Target, the mRNA interferase HigB from Shigella flexneri: MHLITQKALKDAAEKYPQHKTELVALGNTIAKGYFKKPESLKAVFPSLDNFKYLDKHYVFNVGGNELRVVAMVFFESQKCYIREVMTHKEYDFFTAVHRTKGKK

Starting design, a helical minibinder of 82 residues: QREREELIAFLMIVMDLLDEVKRGGYSEDAFREVIERLERREGNPRLRELRERLERARREGNIDEMSRTLNEIIDELGRELQ

The predicted pose of the binder on its target:
Amino acid sequence: MHLITQKALKDAAEKYPQHKTELVALGNTIAKGYFKKPESLKAVFPSLDNFKYLDKHYVFNVGGNELRVVAMVFFESQKCYIREVMTHKEYDFFTAVHRTKGKK
Amino acid sequence: QREREELIAFLMIVMDLLDEVKRGGYSEDAFREVIERLERREGNPRLRELRERLERARREGNIDEMSRTLNEIIDELGRELQ
């Protein structure tokens, strides 16, 4: 699957060096794999969830539950954009912002 | 921040159009939206060139060229998001 840019993962690996190995592994696994549908991706990343309020958005857990990686994933073209790597608290705020926007 | 969110929204629109094209058909509205957003970004010479290529590919019915051009647009937007 094509990672459009690795900037968010690289920035997060510098910011959270204790999670660098897992963040790098996440990026490499996505980049090297072919994932026909969401279930194929979830088979490799069991904690994967849909992000409820934005279409085509998915959430990965990194560092147990410390980090949430929010990505746009397009299975037909095999494209992935890593939108943001967040702490649990930052993710709660991200969810709240998009809950109100996503209603309309 | 607002510019970054606009780039992310545009990137999603381009990827949606690419997925439609690869599935064998795309909406005229999706194509026009991509063209209109590219027109707002003609200060980037690469995006201006890619808009011209995308429109030509559409006129010629060249689906493979449309897919290649949309992929190059995605790469250019990815560079702007770095």
């Amino acid at each position: 699957m094509h990672l459009i840019t690795q900037k968010a993962l690289k920035d997060a690996a510098e910011k959270y060096p204790q999670h660098k190995t897992e963040l790098v592994a996440l990026g490499n696994t996505i980049a090297k794999g072919y994932f026909k549908k969401p279930e194929s991706l979830k088979a490799v990343f069991p904690s994967l969830d849909n992000f409820k309020y934005l279409d085509k958005h998915y959430v990965f857990n990194v560092g147990g539950n410390e980090l949430r990686v929010v990505a746009m994933v397009f299975f037909e073209s095999q494209k992935c954009y890593i939108r943001e790597v967040m702490t649990h608290k930052e993710y709660d705020f991200f969810t709240a912002v998009h809950r109100t926007k996503g209603k309309k | 921040q607002r510019e970054r969110e606009e780039l992310i929204a545009f990137l999603m629109i381009v990827m949606d159009l690419l997925d439609e094209v690869k599935r064998g058909g795309y909406s005229e509205d999706a194509f026009r939206e991509v063209i209109e957003r590219l027109e707002r970004r003609e200060g980037n010479p690469r995006l201006r060139e890619l808009r011209e290529r995308l429109e030509r590919a559409r006129r010629e019915g060249n689906i493979d060229e449309m897919s290649r051009t949309l992929n190059e647009i995605i790469d250019e937007l990815g560079r702007e998001l770095q």

The site is a patch of HigB strands and loops with a largely nonpolar centre (I4, M72, F74, Y81) and a polar rim that includes D55, K56, E76, S77, K79 and R83. Binder helix 1 lays I8, L11, M12 and M15 across the centre, while helix 4 contributes N71, I74 and L81. Every structure and binding outcome here is computed, not measured. Each variant is built on the template, the best design so far, and judged against it.

The first swap is D16W, in helix 1. Against the template, this variant loses on predicted affinity. The aspartate forms a salt bridge with target K56 and rests against F74. Tryptophan gives up both for contact with target D55, apparently a poor exchange. The starting design remains the template.

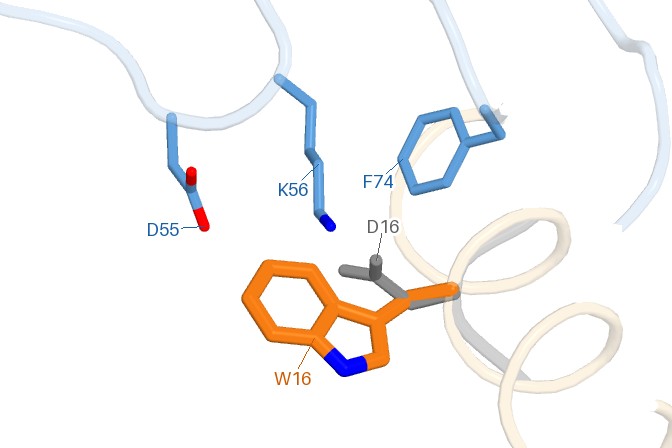
D16W beside target D55, K56 and F74, with the old side chain gray, the new one orange and target residues blue. Here and below, any dashes link polar atoms that lie close in one sampled model; the text follows the consensus of the predictions, so the two can differ.

Under I74D, in helix 4, modelled binding is far worse. The isoleucine touches target I4, whereas aspartate pairs with target K79 and hydrogen-bonds to Y81. Binder L11 also loses target I4 and M72. The new polar contacts probably cannot repay the lost packing and the cost of taking a carboxylate out of water.

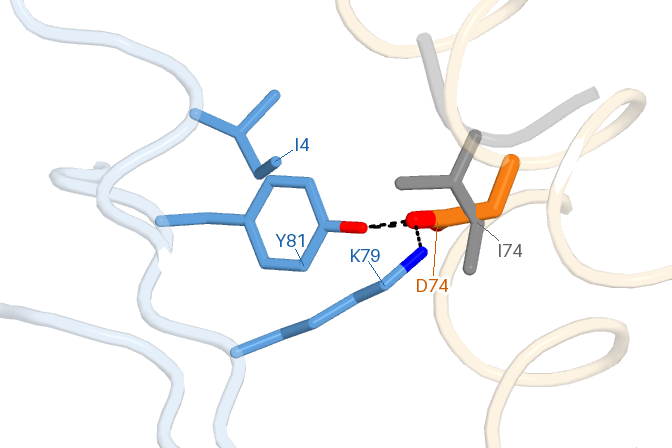
I74D with target I4, K79 and Y81.

Should L18S and L81M be made, recognition of HigB is predicted to deteriorate sharply. On helix 1, the small serine fails to keep the leucine's contact with target S77. On helix 4, methionine still meets target Y81. That makes L18S the likelier cause, though neither swap is tested alone.

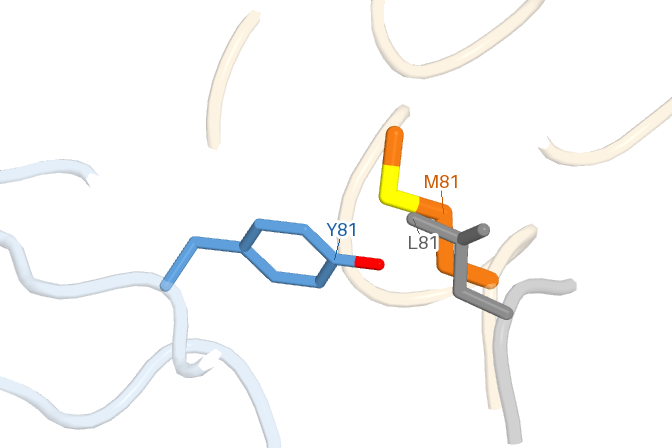
L81M next to target Y81.

In the modelled complex, the helix 1 combination E5D, L11W and M15L is a strongly affinity-reducing change. No reliable binding pose emerges. In the template, E5 pairs with target R83, while L11 and M15 share target I4 and M72. A bulky indole may not fit that central spot, but there are no dependable new contacts to check this against.

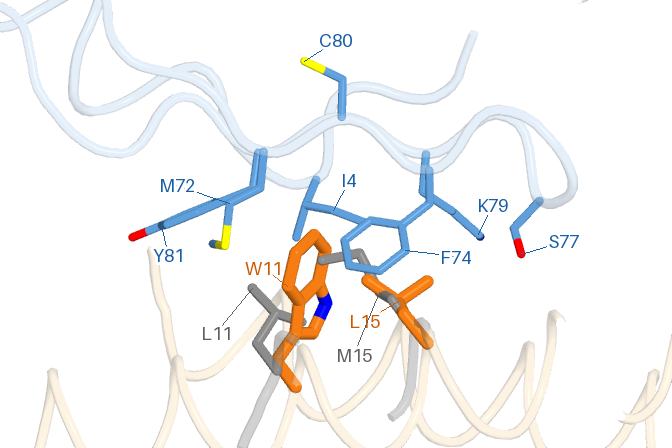
L11W and M15L among target I4, M72, F74, K79 and Y81.

With I13Y and R23K in helix 1 and E42D in a loop, binding is expected to decrease relative to the template. Binder positions 13 and 42 make no steady target contact before or after, and lysine lies against target E76 as arginine does. These contacts do not explain the drop, although elsewhere binder R4 loses its hydrogen bond to the target R83 backbone.

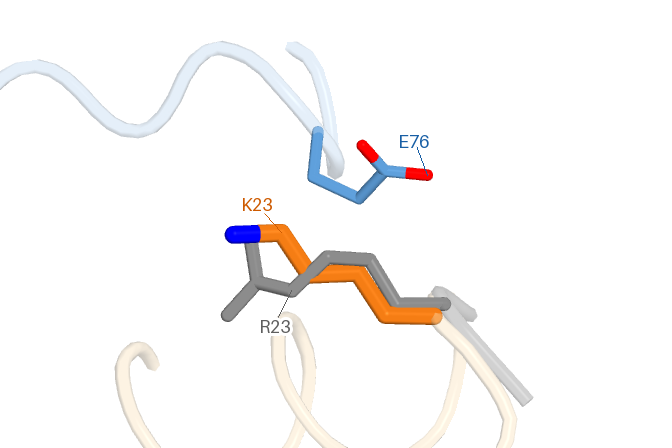
R23K alongside target E76.

Against the template, the variant with M15W and N71W loses heavily on predicted affinity. M15 nestles among target I4, M72, F74 and K79, and N71 hydrogen-bonds to that same lysine from helix 4. With both replaced, the binder cannot be placed with confidence. Two large rings converging on one area plausibly overcrowd it.

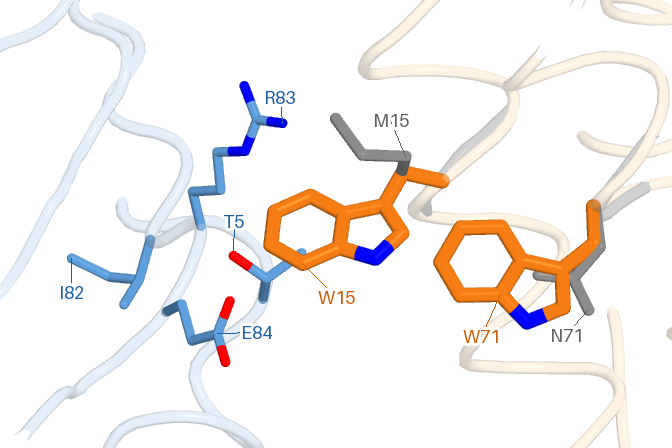
M15W and N71W, with the old binder overlaid on the new pose and target T5, I82, R83 and E84 drawn.

Under E6A and N71D, predicted binding is slightly better. Aspartate has nearly the shape of asparagine but carries a charge, so the hydrogen bond to target K79 becomes a salt bridge without added bulk. Position 6, on helix 1, has no steady target contact either way, though nearby binder R4 gains a salt bridge with target E84. N71D offers the more direct explanation, but the gain belongs to the pair. Both swaps enter the template.

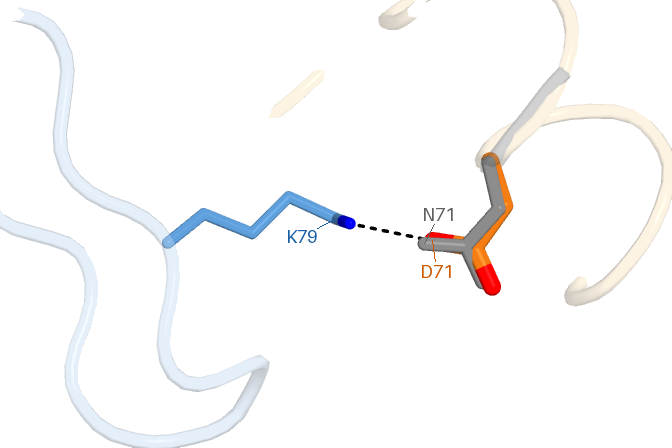
N71D with target K79.

Should D16F be made, computed recognition of the target deteriorates greatly. Phenylalanine lies against target K56, M72 and F74, and binder D19 takes over the pairing with K56. Near the start of the helix, however, binder R4 and E5 lose their polar links to target R83 and E84. Accommodating the ring may shift the helix, buying local packing at the expense of distant contacts.

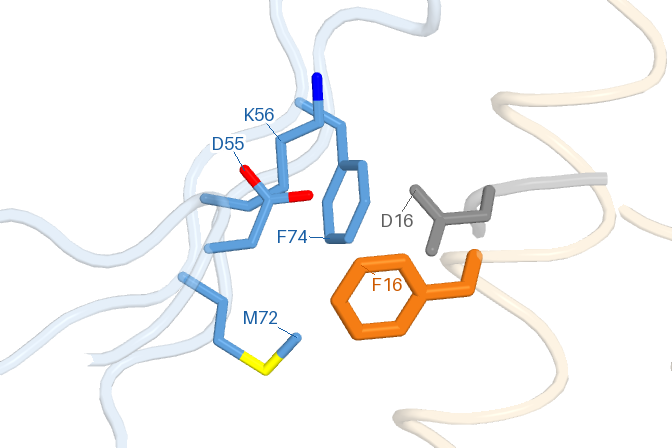
D16F amid target D55, K56, M72 and F74.

Together, A9E and K22I in helix 1 are predicted to be an affinity-reducing change. Neither residue at position 9 has a lasting target contact, and isoleucine keeps the lysine's contacts with target E76 and S77. The bridge from binder R4 to target E84 disappears, but the contacts at the swapped positions offer no clear cause.

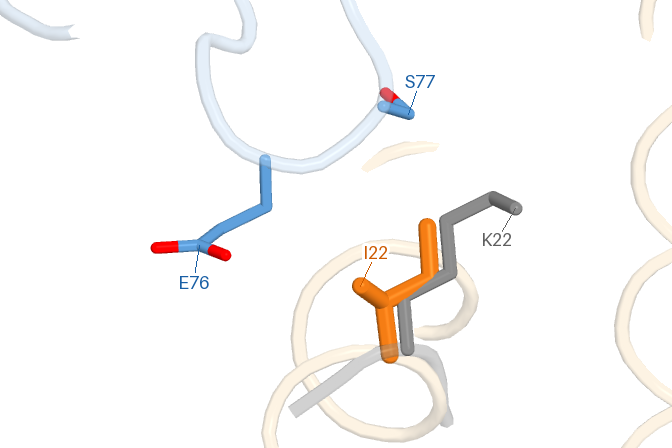
K22I beside target E76 and S77.

Once E5Q, G78V and Q82M are introduced, binding is expected to fall far below that of the template. On helix 4, valine presses on target I4 and T5, which glycine only grazes, and the binder's last residue moves from target T5 to K7. Neutral Q5 trades the salt bridge with target R83 for a hydrogen bond to K104, and binder R4 lets go of target R83 and E84. Losing these anchors seems to outweigh the added packing.

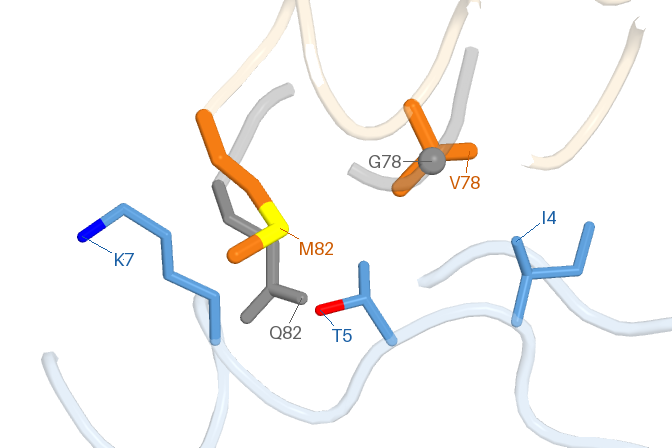
Q82M and G78V with target I4, T5 and K7.

Against the template, the D16T variant ties on predicted affinity. Threonine drops the salt bridge with target K56 and only brushes F74, which binder M12 now reaches. The bridge therefore looks dispensable, suggesting that the aromatic swaps at position 16 suffer more from their bulk than from the missing charge. The template keeps D16.

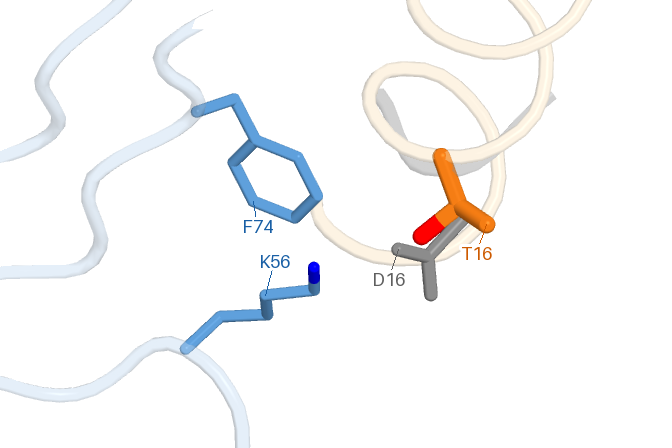
D16T near target K56 and F74.

Under I8M, D19I and Q82H, modelled binding is far worse, and the pose becomes uncertain. In the template, I8 fits against target M72, Y81 and R83, and Q82 touches target T5. Binder D19 hydrogen-bonds to both the backbone and side chain of target S77. An isoleucine side chain cannot make those bonds, a plausible cost, although the other swaps may contribute.

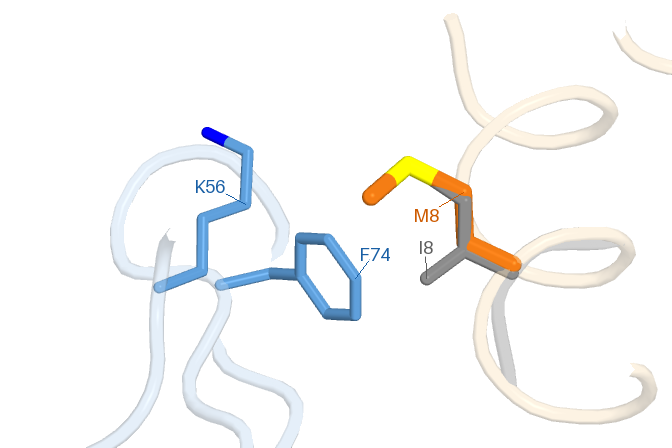
I8M, with the old binder superposed on the new pose and target K56 and F74 drawn.

Should L18N and I74E be made, recognition is expected to deteriorate. Asparagine leaves target S77 and scarcely reaches K79. Glutamate exchanges contact with target I4 for a salt bridge to K79, while binder L11 also loses I4 and binder E5 parts from target R83. As with I74D, an acid here finds the lysine but seems a poor substitute for nonpolar cover over target I4.

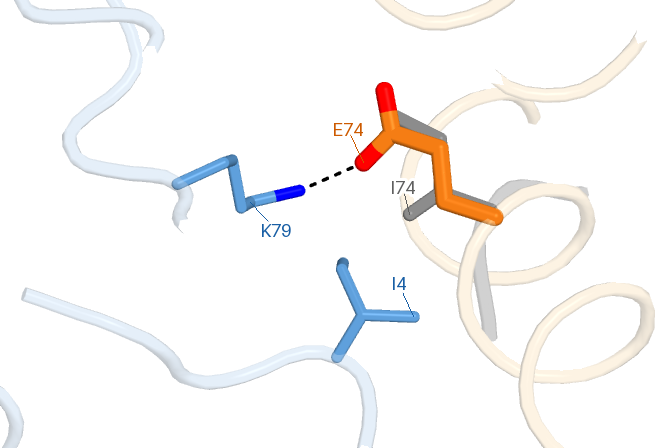
I74E with target I4 and K79.

For the binder in complex with HigB, M12Y in helix 1 is predicted to be an affinity-enhancing change. Tyrosine retains the methionine's contacts with target D55, K56 and M72 and adds H57 and F74, although binder L11 slips off target I4. This position straddles the nonpolar centre and the polar rim, which probably suits a broad ring tipped with a hydroxyl. Y12 joins the template.

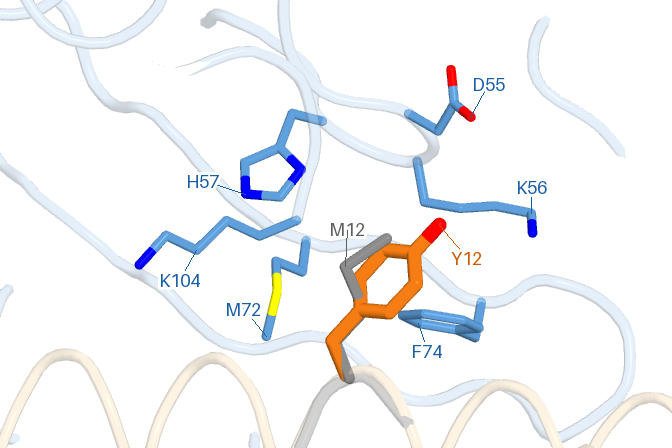
M12Y among target D55, K56, H57, M72, F74 and K104.

With L11K, Y12W and D16W, binding is expected to decrease steeply, and no trustworthy pose is found. Lysine brings a charge to where L11 meets target M72 and Y81, while the tryptophans add bulk on neighbouring helical turns that face target K56 and F74 in the template. D16W is already unfavorable alone in the starting design, so this variant says little about W12 itself.

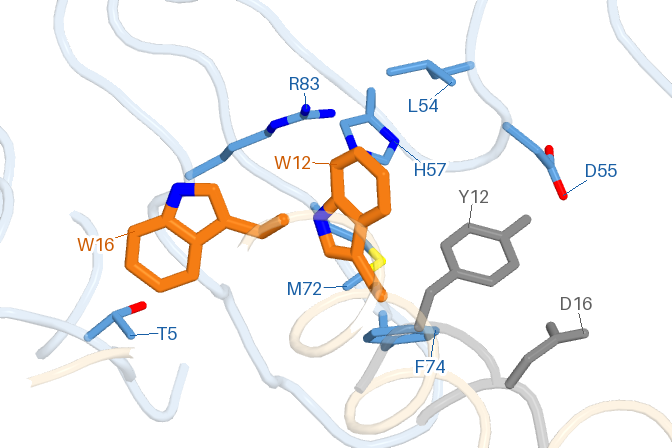
Y12W and D16W with target residues including D55, H57, M72 and F74.

Against the template, the variant with M15L, K22I and I74V wins narrowly on predicted affinity. Leucine keeps target F74 and K79 and exchanges M72 for I4. Binder I22 stays against target E76 and S77, V74 holds target I4, and binder L11 regains it. These compact nonpolar side chains may fit together better around I4. K22I also appears in a losing variant, so its own effect is unresolved. All three swaps are carried forward.

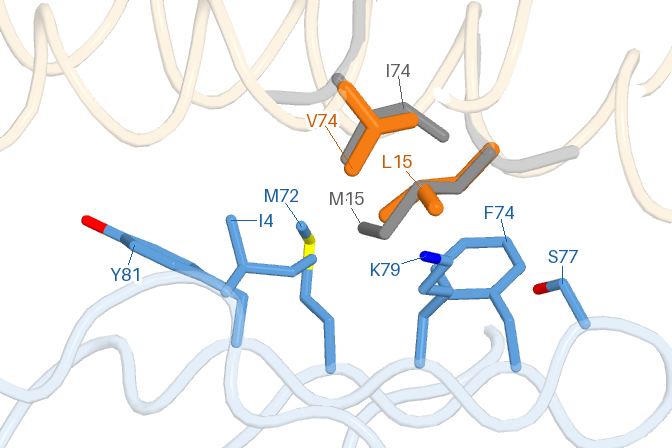
M15L and I74V with target I4, M72, F74, S77, K79 and Y81.

Under L15E and R23K, computed binding is far worse, with no dependable placement of the binder. In the template, L15 lies on target I4, F74 and K79, while R23 meets target E76 at the rim. Burying a carboxylate in the nonpolar centre is the likelier problem, even with a lysine nearby, but R23K is never tested alone and cannot be cleared.

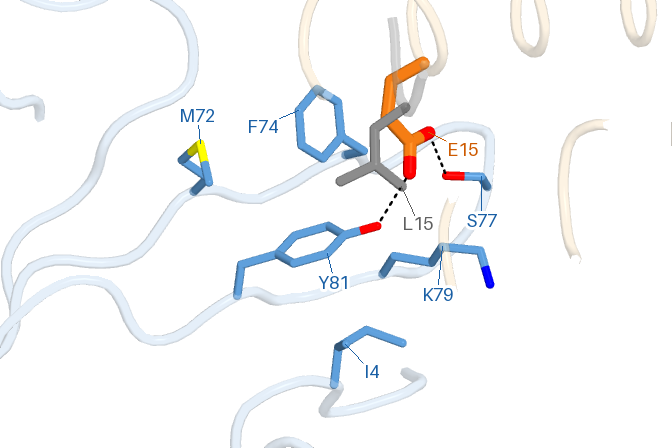
L15E amid target I4, M72, F74, S77, K79 and Y81.

The best design overall carries E6A, M12Y, M15L, K22I, N71D and I74V. Its interface is modelled with confidence, and it is predicted to bind far better than the start.

Final sequence: QREREALIAFLYIVLDLLDEVIRGGYSEDAFREVIERLERREGNPRLRELRERLERARREGNIDEMSRTLDEIVDELGRELQ

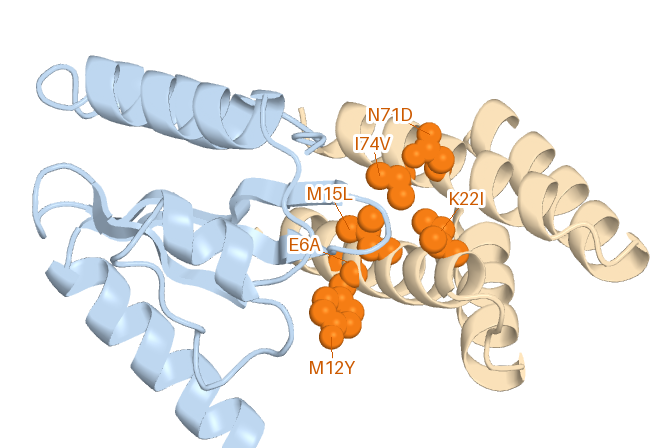
The whole final complex, with the target pale blue, the binder pale orange and side chains that differ from the start as orange spheres.

The predictions favor a binder that covers the nonpolar centre of HigB with moderately sized aliphatic side chains: I8, L11 and L15 from helix 1, and V74 from helix 4. They favor tyrosine at binder position 12, reaching target H57 and F74, which is the one improvement traced to a single swap.

Around that core, the preferred design matches the rim. Binder R4 and E5 engage target R83 and E84, D19 hydrogen-bonds to the target loop at E76 and S77 with L18 packed alongside, and D71 pairs with target K79. Binder position 16 accepts a small polar residue, either aspartate or threonine.

The predictions disfavor aromatic rings at binder position 16 and acids at 74. On the weaker evidence of combined swaps, they also disfavor charge or tryptophan at 11 and 15, small polar residues at 18, and removal of the acids at 5 and 19. A new salt bridge or extra packing appears to help only when the central nonpolar contacts and the links to target R83 largely survive it.